Designing a nanobody against a bacterial cyclophilin TM1367-like protein

The target is a cyclophilin TM1367-like domain-containing protein from bacteria.

Target sequence: MVRRITITAGKARFEARANRWGGEIYFAIPVEAGVETGACEVVQAGEIGYWPPGSAFCIFFGRTPASEGEEIRAASAVNIVGRIEGGLDELWNVPNGAKISLRELSESLG

Starting nanobody, numbered sequentially rather than by an antibody scheme: QVQLVESGGGLVQAGGSLRLSCAASGRTSSIASMGWFRQAPGKERDIVAAIFDYDGFTYYADSVKGRFTISRDNAKNTVYLQMNSLKPEDTAVYYCNAEDEDYTSEEDLFSWGQGTQVTVSS

Predicted starting complex, target first:
């Protein structure tokens, strides 16, 4: 299982460049894991997944090329590892190639 | 904005090969990823293969892994799907897809080609 990762502003723990795939932002992380029990192809808005084929951290916020209708669908099953807190609309403004920083929140989140 | 034209489909016997091409034109500087999807009669459209943008990582559905190869010529804005060892189960309309980074609405997020029929006879 990928360890829980919370994206927050603050001290950087890991940096990458974002890739856009419709209503998904993703980037490779230095974690290898297989498909876990309970992995999903269809996810909910705001969910964060780990996608084993690309070792990718994925943020889902809208339809992707794989979607049918209004569903949010990954290219293949992802391990759900978290959820975005806050609004999702600004994610549509994140450009391909944007710099992404992952930081551990050192306060009350635990 | 981006227009996609597929070619290379047709009728082929099981065990045969086809090579699909998808040429992009128009505002191609905003293309992020390209891929192939297919839709068999009465089924939903499923991903077949994709080249994801930043690292050129290639993905294949399990049903085609080892038999199909996706490749991209960035200078020509063209993606290819080499399809070997074809099976009747591969019969479908194959659609090229590209994501446009400069879309203006969620409904226009993706560009799709018209589709090219691949029919594999037993």

All structures and binding changes described here come from computational modeling, and none has been measured.

Mutant 1. E106->L, in the binder's CDR3, is predicted to be neutral for binding relative to the starting design. The glutamate rests against target W92, and the leucine does the same. Elsewhere, binder E99 gains a salt bridge to target R20, while binder F52 loses contact with target W51. A more hydrophobic neighbor for W92 seems to offer no net advantage, and the starting design remains the incumbent, the best design so far.

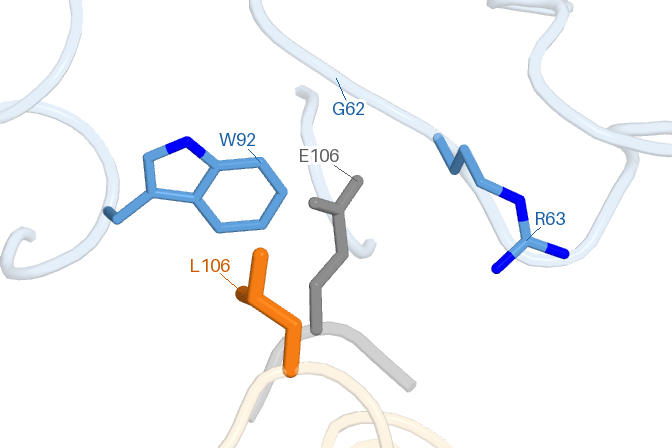
E106->L, with the old side chain in gray, the new one in orange, and target G62, R63 and W92 in blue. Here and below, any dashes link polar atoms that lie close in one sampled model; the text follows the consensus of the predictions, so the two can differ.

Mutant 2. With A32->S in CDR1, predicted binding stays about the same. The alanine only grazes target N96, whereas the serine, with its added hydroxyl, lies against it. This closer contact is apparently not enough by itself, and the mutation is set aside.

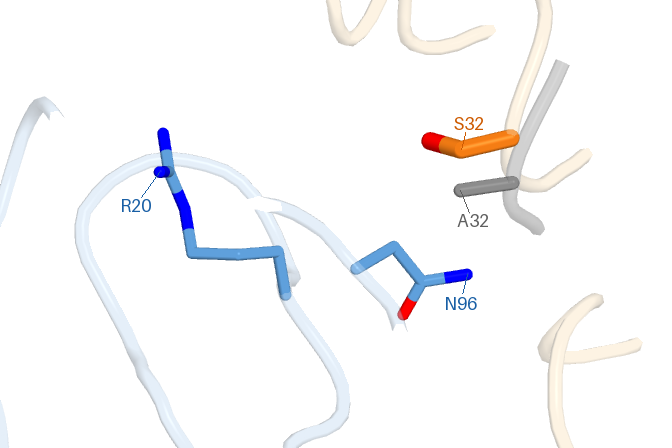
A32->S beside target R20 and N96.

Mutant 3. Y54->F, in CDR2, is expected to leave the strength of the complex essentially unchanged. The tyrosine contacts target R17 and G97, and its backbone hydrogen-bonds to target N19. The phenylalanine gives up these contacts and merely brushes target N96. That this costs nothing appreciable suggests that the tyrosine contributes little. The incumbent stands.

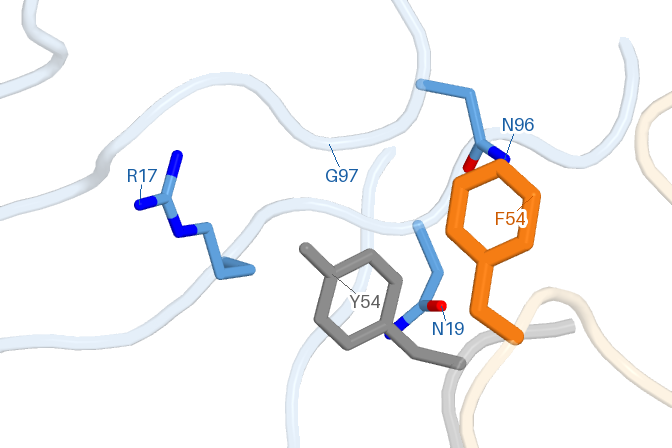
Y54->F among target R17, N19, N96 and G97.

Mutant 4. When A32->S and E101->G are modeled together, the complex is stabilized. Binder S32 again lies against target N96, but now also hydrogen-bonds to the backbone of target R20. In CDR3, the hydrogen bond from E101 to target N96 disappears, leaving a glycine that only skims target P95 and N96. Since A32->S alone is neutral, the gain appears to need E101->G, though whether the glycine would suffice alone is untested. Removing the glutamate may let the loops settle more closely against the target. Both mutations enter the new incumbent.

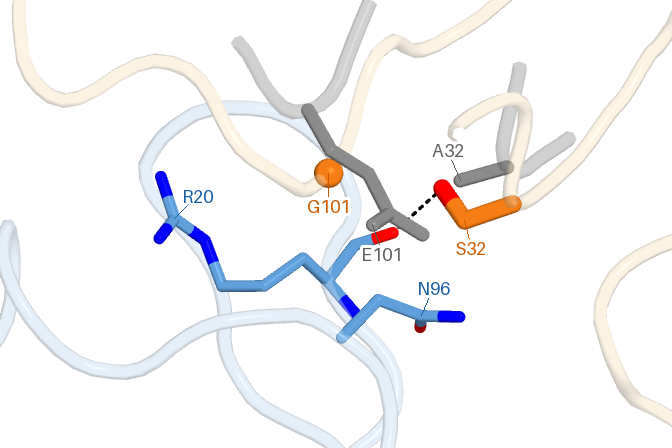
A32->S and E101->G with target R20 and N96.

Mutant 5. Y59->Q, in CDR2, is predicted to be highly detrimental to binding relative to the incumbent. The tyrosine lies against target W51, P53 and S76. The mutant cannot be placed reliably on the target, so its contacts are unknown. A flexible amide is plausibly a poor substitute for an aromatic face against tryptophan and proline rings. Y59 stays.

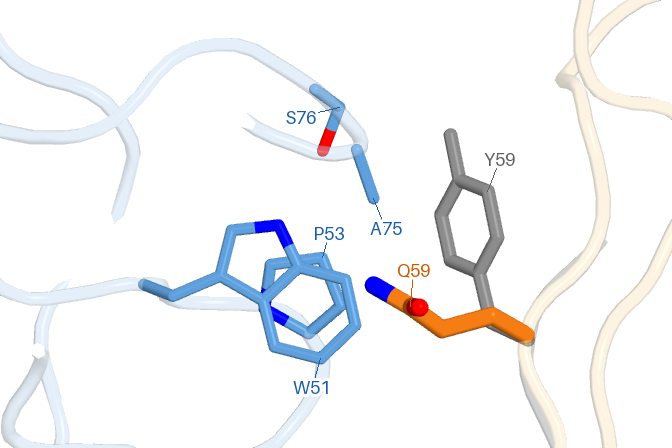
Y59->Q, laid onto the earlier design's pose, with target W51, P53, A75 and S76.

Mutant 6. For the Y59->L mutant, predicted binding deteriorates sharply. Leucine keeps the contact with target W51 but loses P53 and S76, and binder N97 separates from target P65. Hydrophobicity alone therefore seems insufficient here, as the shorter, branched side chain covers only part of the surface that tyrosine spans. The incumbent is retained.

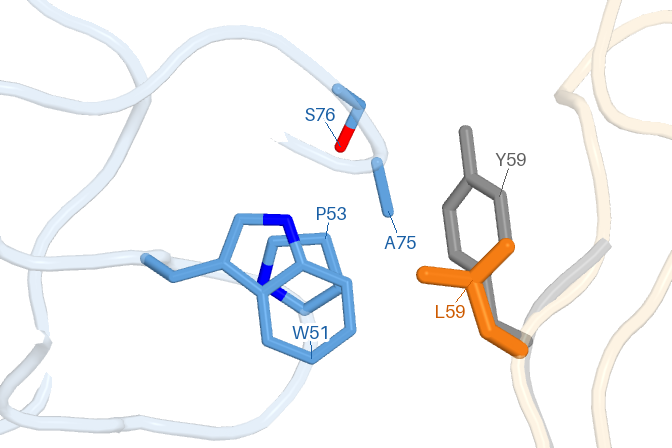
Y59->L beside target W51, P53, A75 and S76.

Mutant 7. Y59->R is expected to weaken the complex greatly. No dependable bound arrangement emerges to show what replaces the tyrosine's contacts with target W51, P53 and S76. Arginine has ample reach, but it brings charge and flexibility to a largely nonpolar patch. Taken together, the three replacements suggest a need for the broad, rigid ring of tyrosine, and possibly its hydroxyl. Y59 is kept.

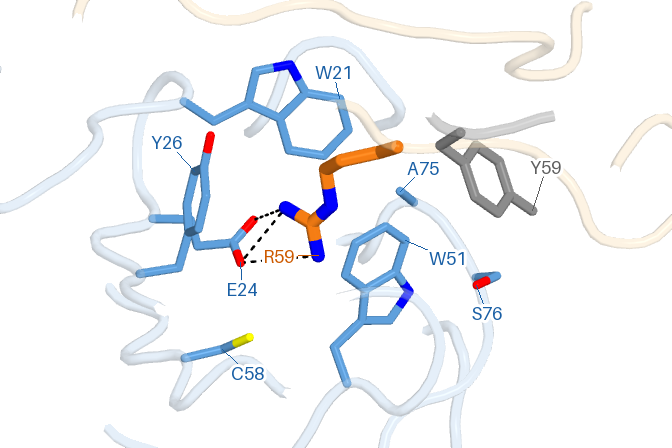
Y59->R with target W21, Y26, W51, A75 and S76 among the surrounding residues.

Mutant 8. When E106->Q is modeled, the stability of the complex is largely unaffected. In the current incumbent, E106 forms a salt bridge with target R63, hydrogen-bonds to that residue's backbone and leans on target W92. Glutamine retains only a light touch on W92, and binder L109 loses contact with target G22. These losses do not explain the neutral result, although exposed salt bridges often contribute little because water competes for both charges. The incumbent is unchanged.

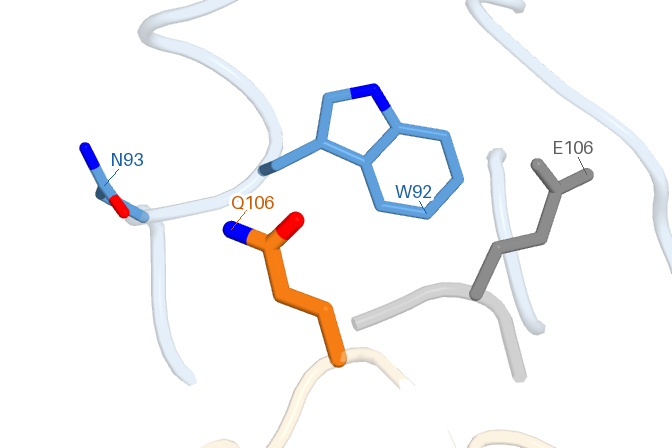
E106->Q near target W92 and N93, with the old binder laid onto the new pose.

Mutant 9. Relative to the incumbent, F110->V in CDR3 is predicted to be detrimental to binding. The phenylalanine spans target G22, R63, T64 and P65, whereas valine reaches only P65. Binder N97 also loses its contact with that proline. Valine is probably too small to cover this surface, and the mutation is discarded.

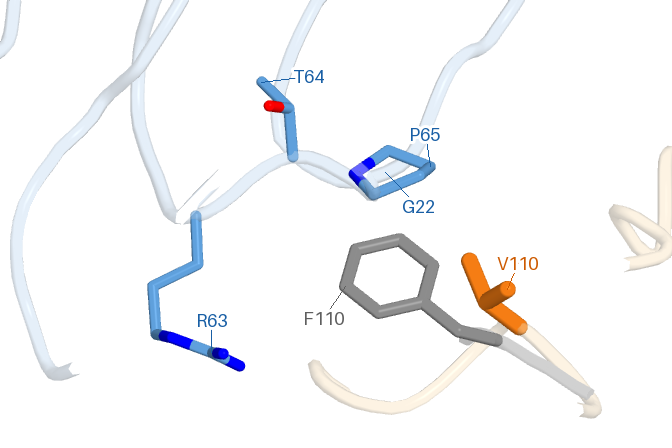
F110->V against target G22, R63, T64 and P65.

Mutant 10. For the Y54->L mutant, predicted binding improves. Where the tyrosine touches target R17 and G97, the leucine sits in a different, largely hydrophobic patch formed by target Y26, F27, A28, W51, G54 and A56. Given the neutral result for phenylalanine, a compact aliphatic side chain may allow CDR2 a fit that the aromatic ones do not. Y54->L joins A32->S and E101->G in the incumbent.

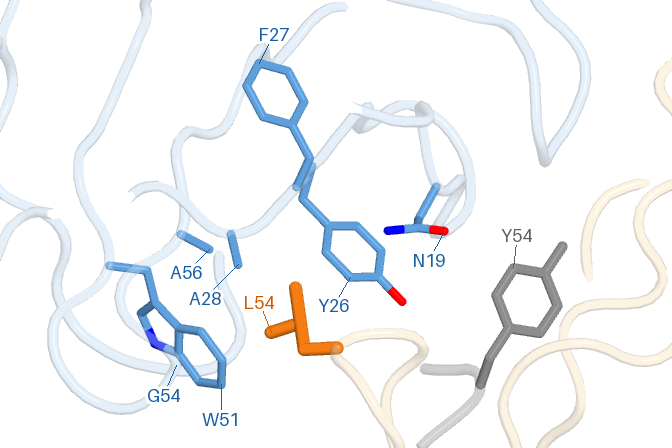
Y54->L with target N19, Y26, F27, A28, W51, G54 and A56, the old binder being laid onto the new pose.

Mutant 11. Together, Y103->S and F110->I in CDR3 are expected to leave the complex about as strong as before. Binder Y103 rests on target R20 and P95, while serine scarcely reaches R20. At binder position 110, isoleucine keeps target G22 and P65 but loses T64. Binder G101 gains a backbone-to-backbone hydrogen bond with target N96, and binder N97 leaves target P65. Isoleucine may cover the surface better than valine, or the new bond may offset the losses, but the two mutations cannot be judged separately. Neither is carried forward.

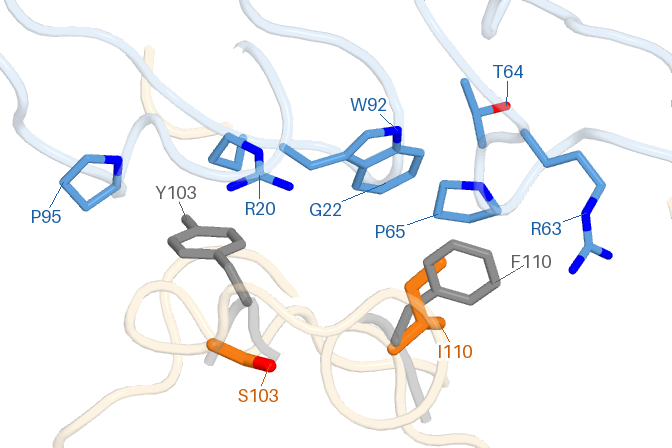
Y103->S and F110->I with target R20, G22, R63, T64, P65, W92 and P95.

Mutant 12. Modeling S105->T in CDR3 leaves the complex about equally stable. The serine has no persistent contact with the target, and the threonine just grazes target W92. Elsewhere, binder S32 hydrogen-bonds to target N96, binder Y103 hydrogen-bonds to the backbone of target G22, and binder E99 meets target P65. The contacts do not reveal why these additions bring no benefit. S105 stays.

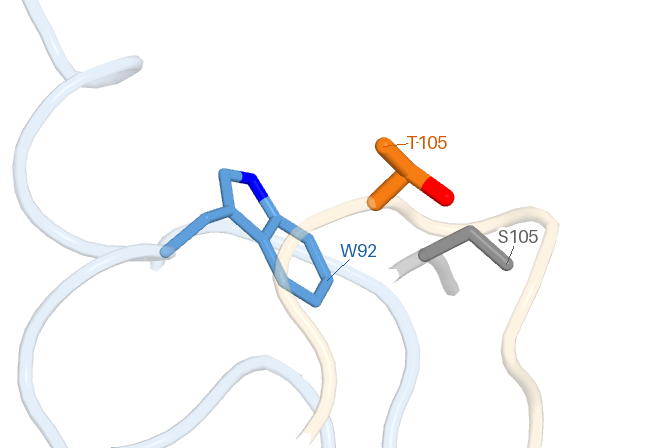
S105->T near target W92.

Mutant 13. D53->S, in CDR2, is predicted to be detrimental to binding compared with the incumbent. The aspartate lies against target N19, and its backbone hydrogen-bonds to target N19 and Y26. Serine makes no lasting contact. Binder F57 also loses target P53, although binder E99 gains target G22. Because the lost hydrogen bonds involve the binder's backbone, the aspartate may act partly by holding the loop in shape. D53 is retained.

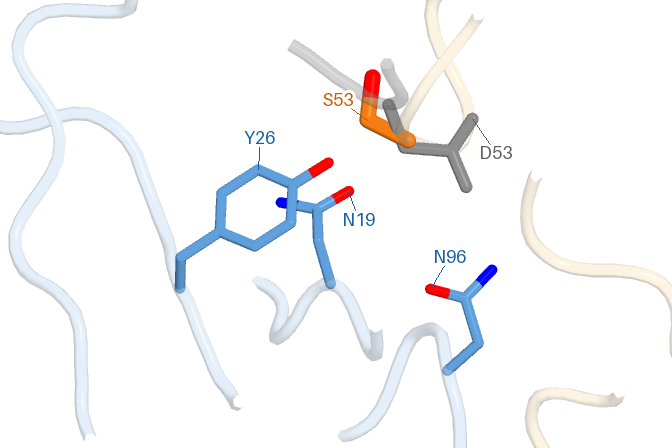
D53->S with target N19, Y26 and N96.

Mutant 14. With E99->D in CDR3, computed binding improves. Aspartate, one methylene shorter, preserves the charge and the hydrogen bond to the backbone of target G22, but no longer presses on target R20 and W21. CDR1 now engages those residues, with S32 regaining its hydrogen bond to the R20 backbone and S33 forming one to W21. Binder L54 gains target G97, while binder E106, L109 and W112 lose contacts with target W92, G22 and P65, respectively. The shorter acid may make room for hydrogen bonds that outweigh the lost packing. This mutant becomes the incumbent.

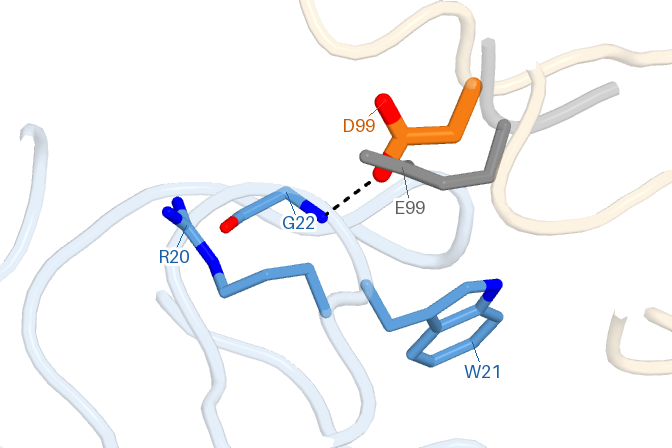
E99->D beside target R20, W21 and G22.

Mutant 15. S32->G is expected to weaken the complex severely. The serine hydrogen-bonds to the backbone of target R20 and fits against R20 and N96, whereas glycine keeps only a glancing contact with N96. Binder Y59 also loses target A75. New contacts from binder D53 to target N96 and from binder D99 to target W21 apparently fail to compensate. Both the missing side chain and added loop flexibility could contribute. The incumbent stands.

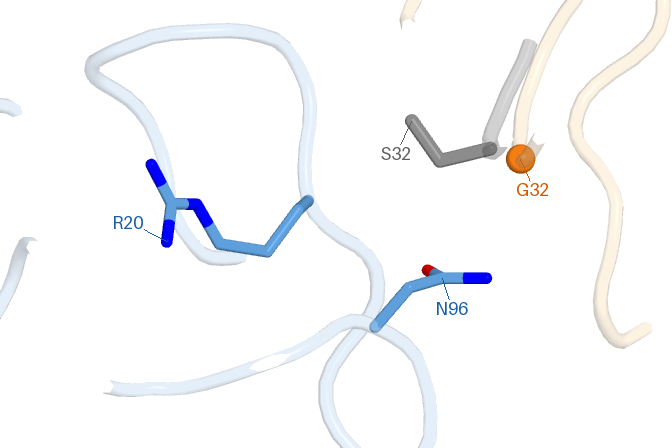
S32->G with target R20 and N96.

Mutant 16. When S32->E is modeled, the complex is destabilized. Glutamate still rests on target N96, but it loses the contacts with target R20 and forms no salt bridge to it, despite their opposite charges. Binder Y103 gains a hydrogen bond to the backbone of target G22. The penalty is smaller than for glycine, but position 32 appears to suit a short hydrogen-bond donor better than a long acid. S32 is kept.

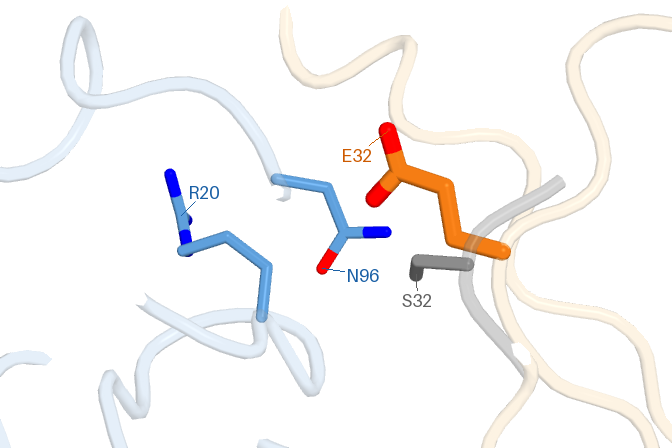
S32->E with target R20 and N96.

The best design overall is mutant 14, which carries A32->S, Y54->L, E99->D and E101->G. It is predicted to bind far better than the starting nanobody, and its interface is modeled with confidence.

Final sequence: QVQLVESGGGLVQAGGSLRLSCAASGRTSSISSMGWFRQAPGKERDIVAAIFDLDGFTYYADSVKGRFTISRDNAKNTVYLQMNSLKPEDTAVYYCNADDGDYTSEEDLFSWGQGTQVTVSS

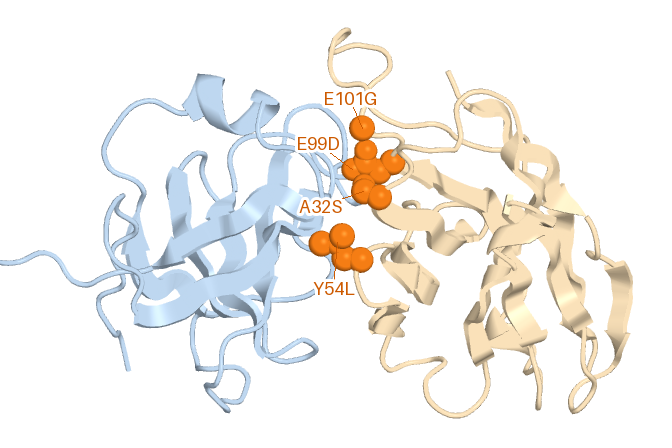
The final complex, with the target in pale blue, the binder in pale orange and the side chains that differ from the start as orange spheres.

Against this target, the predictions favor large side chains at two binder positions. Y59 covers target W51, P53, A75 and S76, and glutamine, leucine and arginine are all very costly there. F110 covers target G22 and R63 to P65; valine falls short, and isoleucine is tolerated in its one test, alongside Y103->S. Binder F37, I47, F52 and F57 add further nonpolar contacts, though their importance is untested.

Around target N19 to G22 and N96, the predictions favor short polar side chains: serine at binder position 32 and aspartate at 99, both bonding to the target's backbone, accompanied by glycine at 101. Aspartate is preferred to serine at 53, although it has no steady contact in the final complex. Leucine is favored at 54, but it ends up against target R17, N19 and G97, so its benefit cannot be tied firmly to the hydrophobic patch it first occupies.

The mutations tried at binder positions 105 and 106 make little predicted difference. The changes to avoid are removing the ring at 59, shrinking 110 to valine, placing serine at 53, and exchanging S32 for glycine or glutamate.